A binder at this site had to deal with greasy side chains, charges and exposed backbone lying side by side, and covering one could mean burying another without a partner. The target was ClpS, the ATP-dependent Clp protease adapter, from the Rhizobium/Agrobacterium group. None of the binders you will meet was made or assayed, so every structure and effect on binding is a prediction.

The target sequence: MRDNDTVLKPKKQTELKLDKPKLYKVILHNDDYTPREFVTLVLKVVFRMSEETGYRFMMTAHKLGSCVIVVCAKDIAETKVTEAMDLAKSRDFPLMFTAEPEE

The starting design, an 88-residue minibinder: SDEAREIINDLRRLIQKLQRSTGDDDDELRREIKKLIRRLERAERRSVPSKRFKSILSFLIRALKRFIFTGSYPAIIRDIEFVIDRLE

In silico complex, binder last:
């Protein structure tokens, strides 16, 4: 009878680089206090949007409560959310952005 | 204000419960969050002197309701931390 210790000690492959980077949704949340012009400015400065594109996202969040404005890598999404939230906080605006996994 | 401070304290306690959870107490946590949602909805409807405060409550209520549906612990912890930062 062959012993099973060599078969029963499979090395766990816990660290392979087969996982694709997760994409993250950046979500703009509506708030009724922050001026529309400021929301658009944040979208232009932090997210590099045109005036027109920023206005459309701002209005979509206003109408629907929130909207996805970009899908990107986790590090980028978190950095941009932090930048946007810091800019809003510097003006005492409760403007909220979040980053959530797409899947 | 006293109301904001009370909400912050409740949110800090909720974060601790969420961070300690292994998922086996999800039903209890969901019941607590549903009670919190009702309290926050009442607070949002009261004559709150600050439109800023009301806007933050509205975001928090939506975040908590989303958690009831998704069950995402990392997302709700992140959202609560943002709310705490904005309230104080």
């Amino acid at each position: 009878m062959r012993d099973n210790d060599t078969v029963l000690k499979p090395k766990k492959q816990t660290e392979l680089k087969l996982d694709k980077p997760k994409l993250y949704k950046v979500i703009l949340h509506n708030d009724d206090y922050t001026p529309r012009e400021f929301v658009t400015l944040v979208l232009k400065v932090v997210f590099r949007m045109s005036e027109e594109t920023g206005y459309r996202f701002m209005m979509t969040a206003h109408k629907l409560g929130s909207c996805v404005i970009v899908v990107c890598a986790k590090d980028i999404a978190e950095t941009k959310v932090t930048e946007a939230m810091d800019l809003a906080k510097s003006r005492d605006f409760p403007l909220m952005f979040t980053a959530e996994p797409e899947e | 204000s006293d109301e904001a401070r009370e909400i912050i304290n409740d949110l800090r306690r909720l974060i601790q419960k969420l961070q300690r959870s292994t998922g086996d107490d999800d039903d209890e946590l969901r019941r607590e969050i549903k009670k919190l949602i009702r309290r926050l909805e009442r607070a949002e409807r009261r004559s709150v002197p600050s439109k800023r405060f009301k806007s933050i409550l509205s975001f928090l209520i939506r975040a908590l309701k989303r958690f009831i549906f998704t069950g995402s612990y990392p997302a709700i912890i992140r959202d609560i931390e943002f709310v705490i930062d904005r309230l104080e």

This design met the target through its third and fourth helices. Every mutation was in the binder, and each step was compared with the baseline, the best design up to that point.

We began with phenylalanine 59 to glutamine, and predicted binding was weaker. In the third helix, the ring had rested against the target's His29 and Met96. The variant had no reliable placement on the target, perhaps because a polar amide made a poor neighbor for methionine.

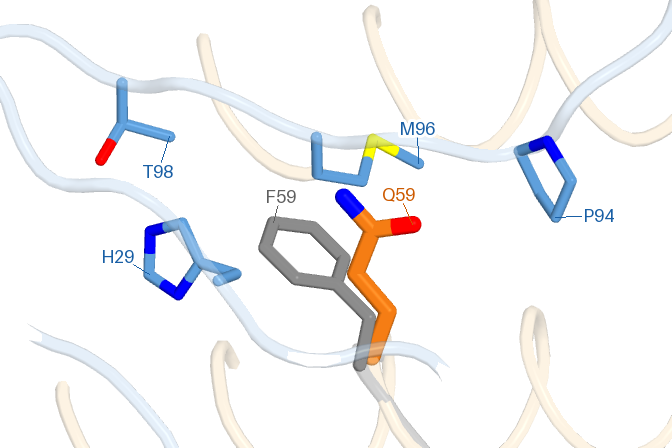
Phenylalanine 59 to glutamine, overlaid on the earlier pose near His29 and Met96, with the old side chain gray, the new one orange and target residues blue. Each close-up shows one of several predicted models, with close polar atoms joined by dashes; the description keeps to bonds found in a majority of the models.

Arginine 66 to valine, on the same helix, was expected to reduce affinity. The arginine had only grazed the target's His29 and Glu100, too little to explain why the variant's position became uncertain.

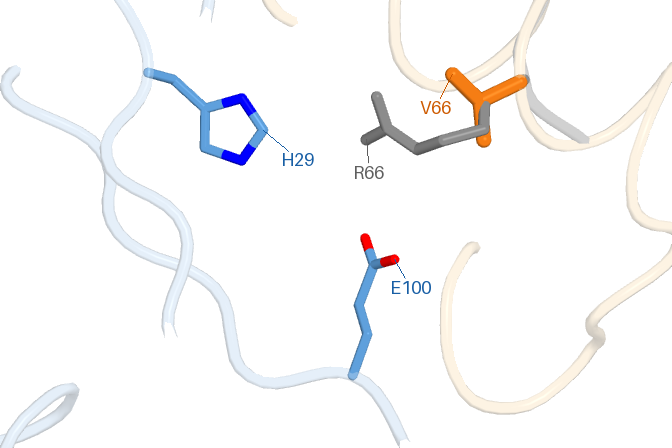
Arginine 66 to valine, overlaid near His29 and Glu100.

The next step combined arginine 52 to lysine, phenylalanine 59 to glutamine and aspartate 85 to valine. It came out behind in the prediction. The binder's Arg52 had formed a salt bridge with the target's Asp92, and its Asp85 with the target's Lys89. No dependable complex emerged, though the glutamine alone had already had that effect.

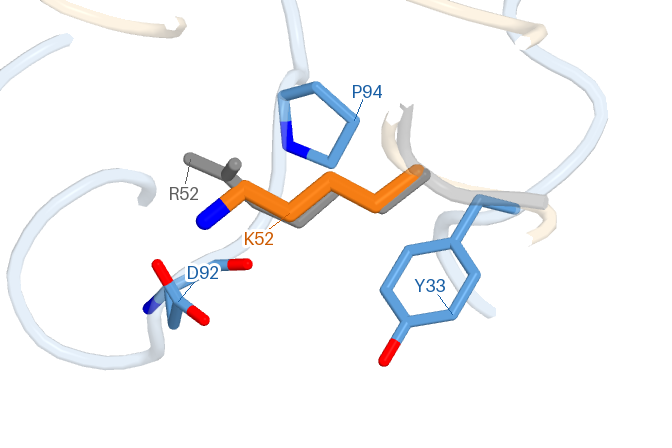
Arginine 52 to lysine, overlaid near Tyr33, Asp92 and Pro94.

With aspartate 85 to proline, predicted binding was reduced and the arrangement was unclear. The charge facing the target's Lys89 was gone, and proline, lacking a backbone NH, may also have disturbed the end of the fourth helix.

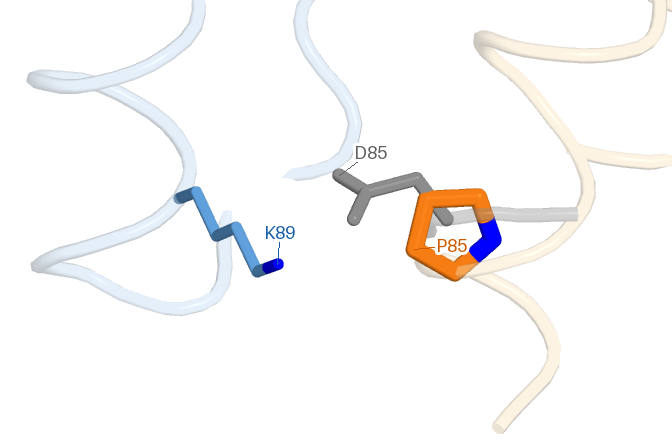
Aspartate 85 to proline, overlaid beside Lys89.

Arginine 52 to glycine, phenylalanine 59 to methionine and phenylalanine 82 to isoleucine together gave what was expected to be a weaker binder. The binder's Phe82 had lain against the target's Val81, Met85 and Met96. Removing both rings and a salt bridge plausibly left too little to fix the binder in place.

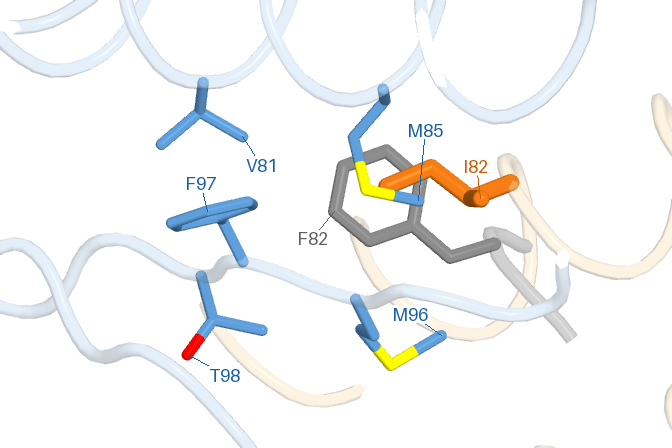
Phenylalanine 82 to isoleucine, with Val81, Met85 and Met96.

For arginine 62 to lysine with aspartate 85 to alanine, predicted binding was weaker. The arginine had hydrogen-bonded to the backbone of the target's Asn30, which lysine might not reproduce, and alanine could not pair with the target's Lys89. Without a credible complex, neither mutation could be singled out.

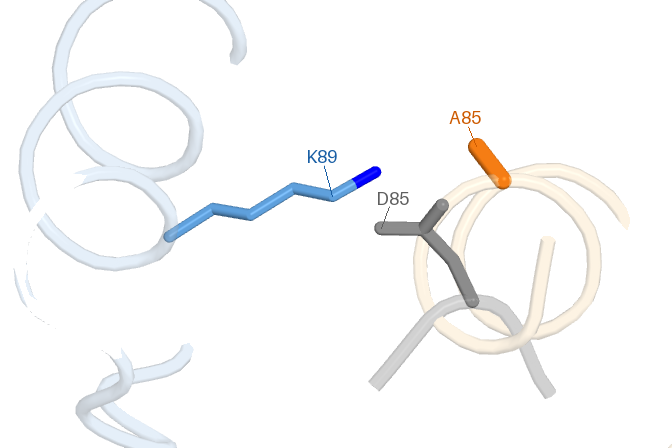
Aspartate 85 to alanine, beside Lys89.

Alanine 75 to glutamine and arginine 86 to phenylalanine, both in the fourth helix, came out behind in the prediction. The alanine had made no lasting contact, while the arginine had hydrogen-bonded to the backbone of the target's Met85. Phenylalanine could not do that, and whatever it offered instead was unresolved.

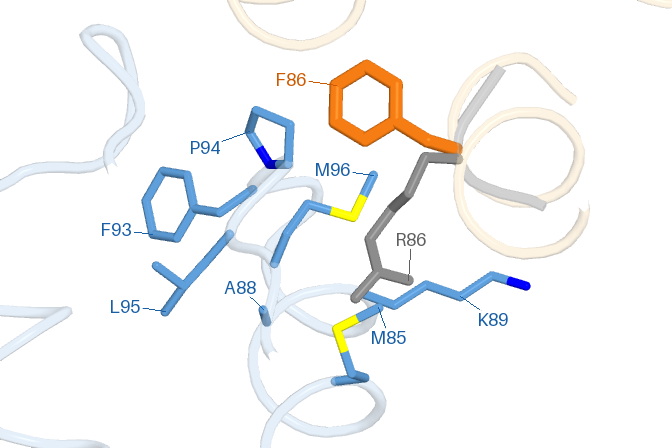
Arginine 86 to phenylalanine, overlaid near Met85, Lys89 and Pro94.

Then came serine 55 to glutamine, arginine 62 to isoleucine and arginine 78 to glutamine, expected together to reduce affinity. The serine had skimmed the target's loop from Asp31 to Tyr33, and the arginines had bonded to the target's backbone at Asn30 and Ala99. Crowding or lost bonds might explain the unsettled placement.

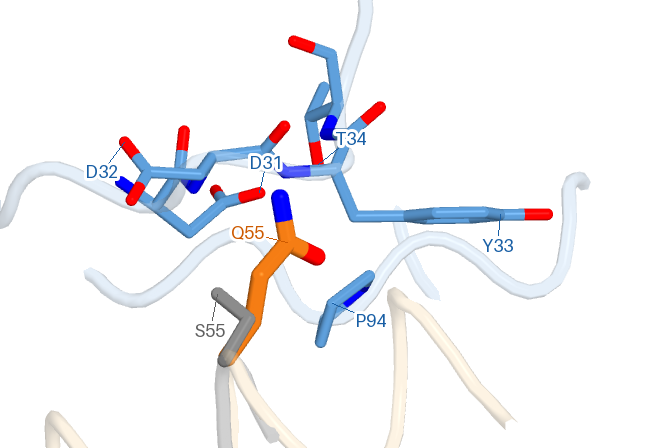
Serine 55 to glutamine, overlaid near Asp31, Asp32 and Tyr33.

Serine 55 to arginine, phenylalanine 82 to tyrosine and arginine 86 to methionine left predicted binding reduced. This put a long side chain beside that same loop and removed the donor to the target's Met85 backbone. The model was too uncertain to separate the effects.

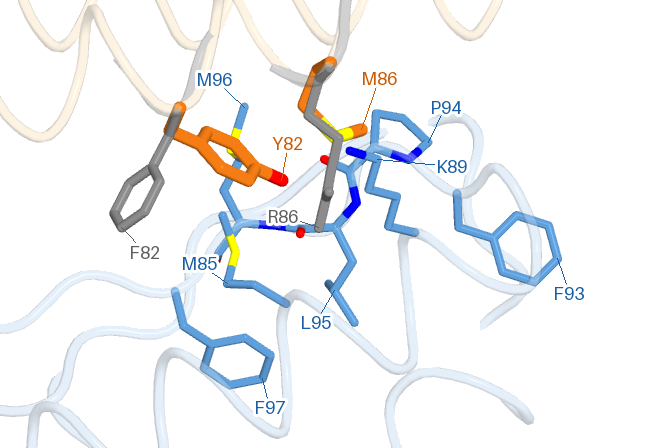
Phenylalanine 82 to tyrosine and arginine 86 to methionine, overlaid near Met85, Lys89 and Met96.

The variant with phenylalanine 59 to glutamate, arginine 62 to isoleucine and arginine 78 to tyrosine was expected to be a weaker binder. It found no convincing position, possibly because a charge replaced the ring beside the target's Met96 while both backbone-binding arginines disappeared. The starting design was still the baseline.

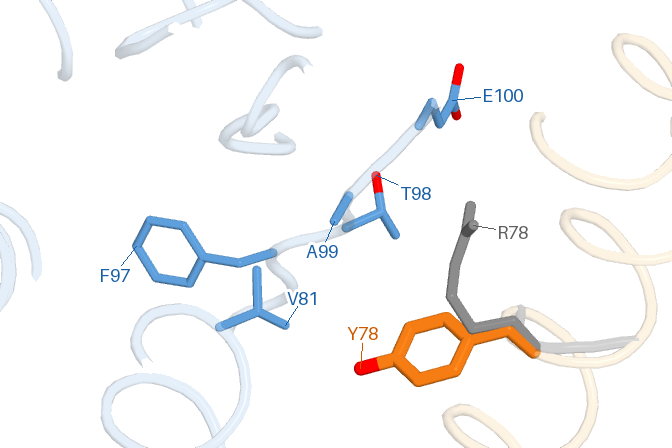
Arginine 78 to tyrosine, overlaid near Thr98, Ala99 and Glu100.

Next we had phenylalanine 59 to leucine with arginine 86 to phenylalanine. Predicted binding was much stronger, and this became the baseline. The leucine kept contact with the target's Met96 and exchanged His29 for Pro94. The new ring spread across the target's Lys89, Asp92, Phe93 and Pro94. Backbone hydrogen bonds from the binder's positions 52, 78 and 86 were lost, so nonpolar packing apparently more than compensated. Since Phe86 had fared poorly alongside Gln75, the combination seemed to matter.

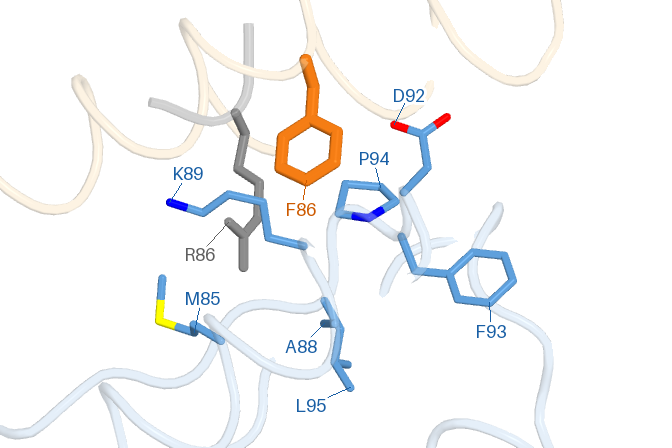
Arginine 86 to phenylalanine, with Lys89, Asp92, Phe93 and Pro94.

On that background, phenylalanine 82 to tyrosine alone was expected to enhance affinity, and it was kept. The ring stayed against the target's Met85, Leu95 and Met96 and gained a hydrogen bond to the Leu95 backbone. The added hydroxyl probably helped by supplying a polar partner while preserving most of the packing.

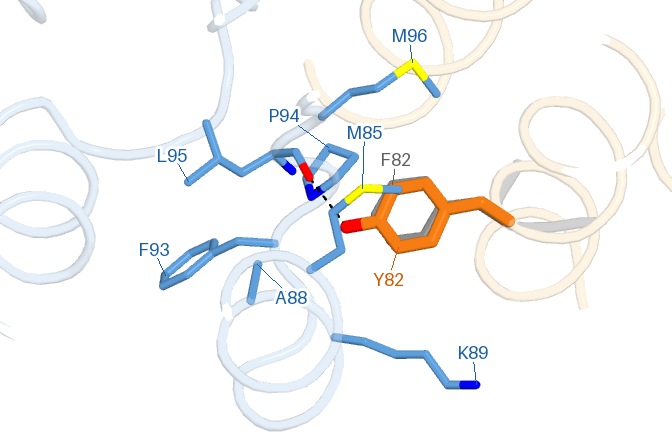
Phenylalanine 82 to tyrosine, with Met85, Leu95 and Met96.

Arginine 52 to lysine with phenylalanine 69 to arginine came out ahead in the prediction and was carried forward. Like arginine, the lysine lay against the target's Tyr33 and paired with Asp92. Position 69 had no persistent contact before or after, so the contacts did not explain the gain.

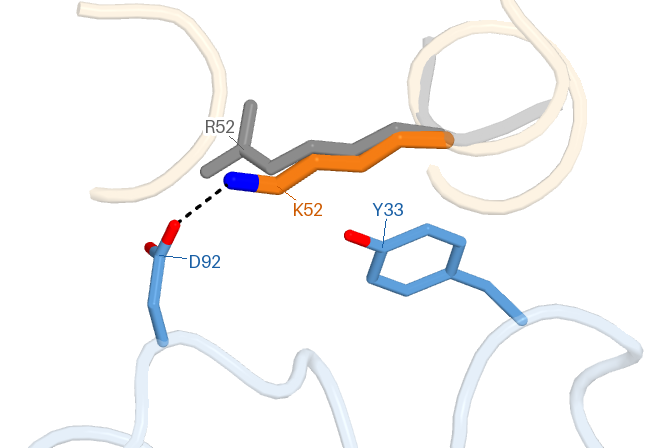
Arginine 52 to lysine, with Tyr33 and Asp92.

With leucine 59 to arginine, aspartate 85 to alanine and phenylalanine 86 to tyrosine, predicted binding was far weaker, and the baseline stood. The arginine bonded to the target's backbone at Pro94 and Leu95, and the new tyrosine at Lys89 and Phe93. But the binder shifted, its Tyr82 lost the bond to the target's Leu95, and the salt bridge to Lys89 vanished. The new bonds may not have repaid the cost of burying polar groups on a greasy patch.

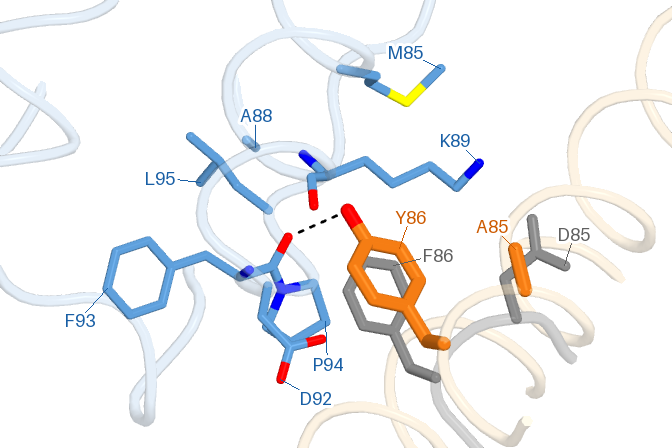
Phenylalanine 86 to tyrosine and aspartate 85 to alanine, with Lys89, Phe93 and Pro94.

Lysine 51 to arginine, serine 55 to alanine and alanine 75 to glutamine improved predicted binding, and all were kept. Where the lysine had hardly reached the target, the arginine bonded to its Asp32 backbone. The alanine traded serine's hydrogen bond to the target's Asp31 for contact with Tyr33, and the glutamine reached its Thr98. Any of these could have contributed.

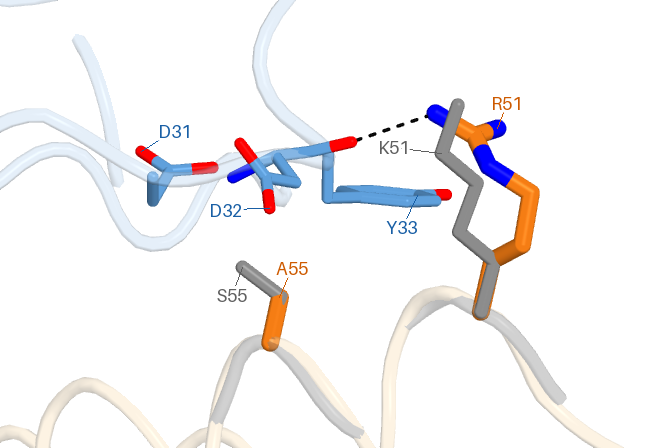
Serine 55 to alanine and lysine 51 to arginine, with Asp31, Asp32 and Tyr33.

Isoleucine 56 to leucine left predicted binding essentially unchanged and was not adopted. The leucine sat against the target's Pro94, which isoleucine had only brushed, but that apparently added little.

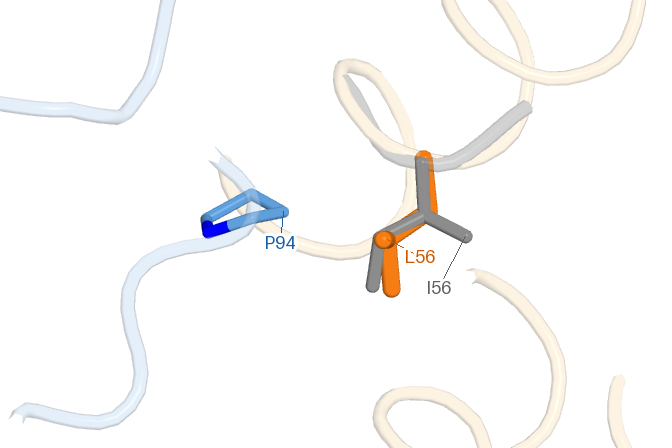
Isoleucine 56 to leucine, beside Pro94.

Isoleucine 56 to alanine, arginine 66 to valine and valine 83 to phenylalanine gave an expected stronger binder and a new baseline. The alanine stayed marginal, and the valine gave up arginine's hydrogen bond to the target's His29 to lie against Glu100. The new ring and the binder's Leu59 both settled onto the target's Met96, while the binder's Arg62 switched backbone partners from Asn30 to Gly65. Fuller coverage of Met96 was a plausible cause. Valine 66 had reduced predicted binding in the starting design, so its surroundings seemed to count.

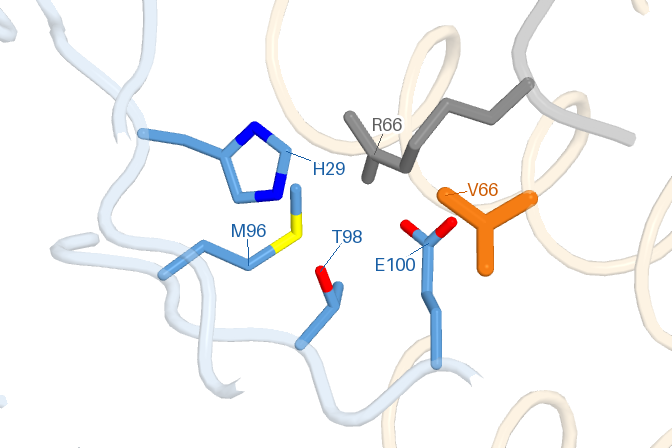
Arginine 66 to valine, with His29, Met96 and Glu100.

Aspartate 24 to glycine, aspartate 85 to alanine and glutamate 88 to glutamine came out about level in the prediction and were not kept. The binder's loop positions 24 and 88 stayed clear of the target. The alanine lost the salt bridge to the target's Lys89, suggesting that this pairing was dispensable here.

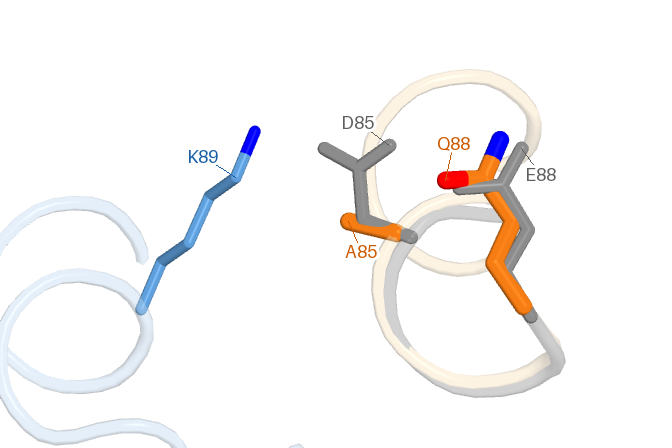
Aspartate 85 to alanine and glutamate 88 to glutamine, with Lys89.

The best design overall was therefore the one that had gained Ala56, Val66 and Phe83. Its interface was modelled with confidence, and its predicted binding was far stronger than at the start.

Its sequence: SDEAREIINDLRRLIQKLQRSTGDDDDELRREIKKLIRRLERAERRSVPSRKFKAALSLLIRALKVFIRTGSYPQIIRDIEYFIDFLE

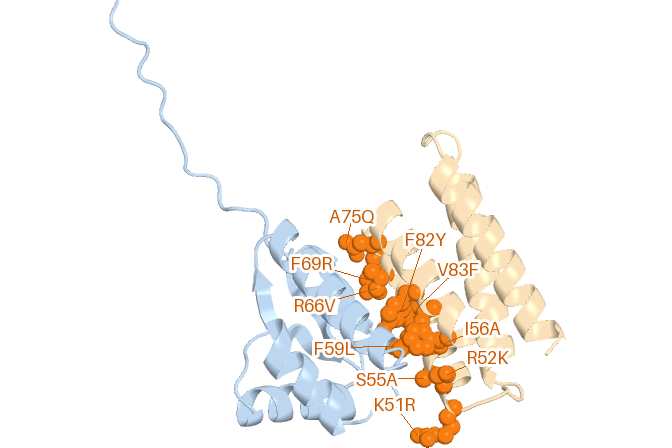
The final complex, with the target pale blue, the binder pale orange and side chains that differ from the start as orange spheres.

So what did this target want? The predictions favored a nonpolar center, with the binder's Leu59, Ala63, Phe83 and Phe86 covering the target's stretch from Phe93 to Met96. They favored tyrosine at 82, which combined packing with a hydrogen bond to that stretch's backbone and was the only gain traced to a single mutation.

Around the edge, the favored design placed positive side chains at 51, 52, 62 and 69, meeting the target's Asp32 backbone, Asp92, Gly65 backbone and Glu100, respectively. Its Gln75 bonded to the target's Ala99 backbone, and a small alanine at 55 fitted against the Asp31 loop. Position 56 and the salt bridge from 85 seemed to matter less.

The predictions argued against polar or charged residues at 59 and proline at 85, and, on evidence from combined mutations only, against long side chains at 55 and extra hydrogen bonds that came with a shifted binder.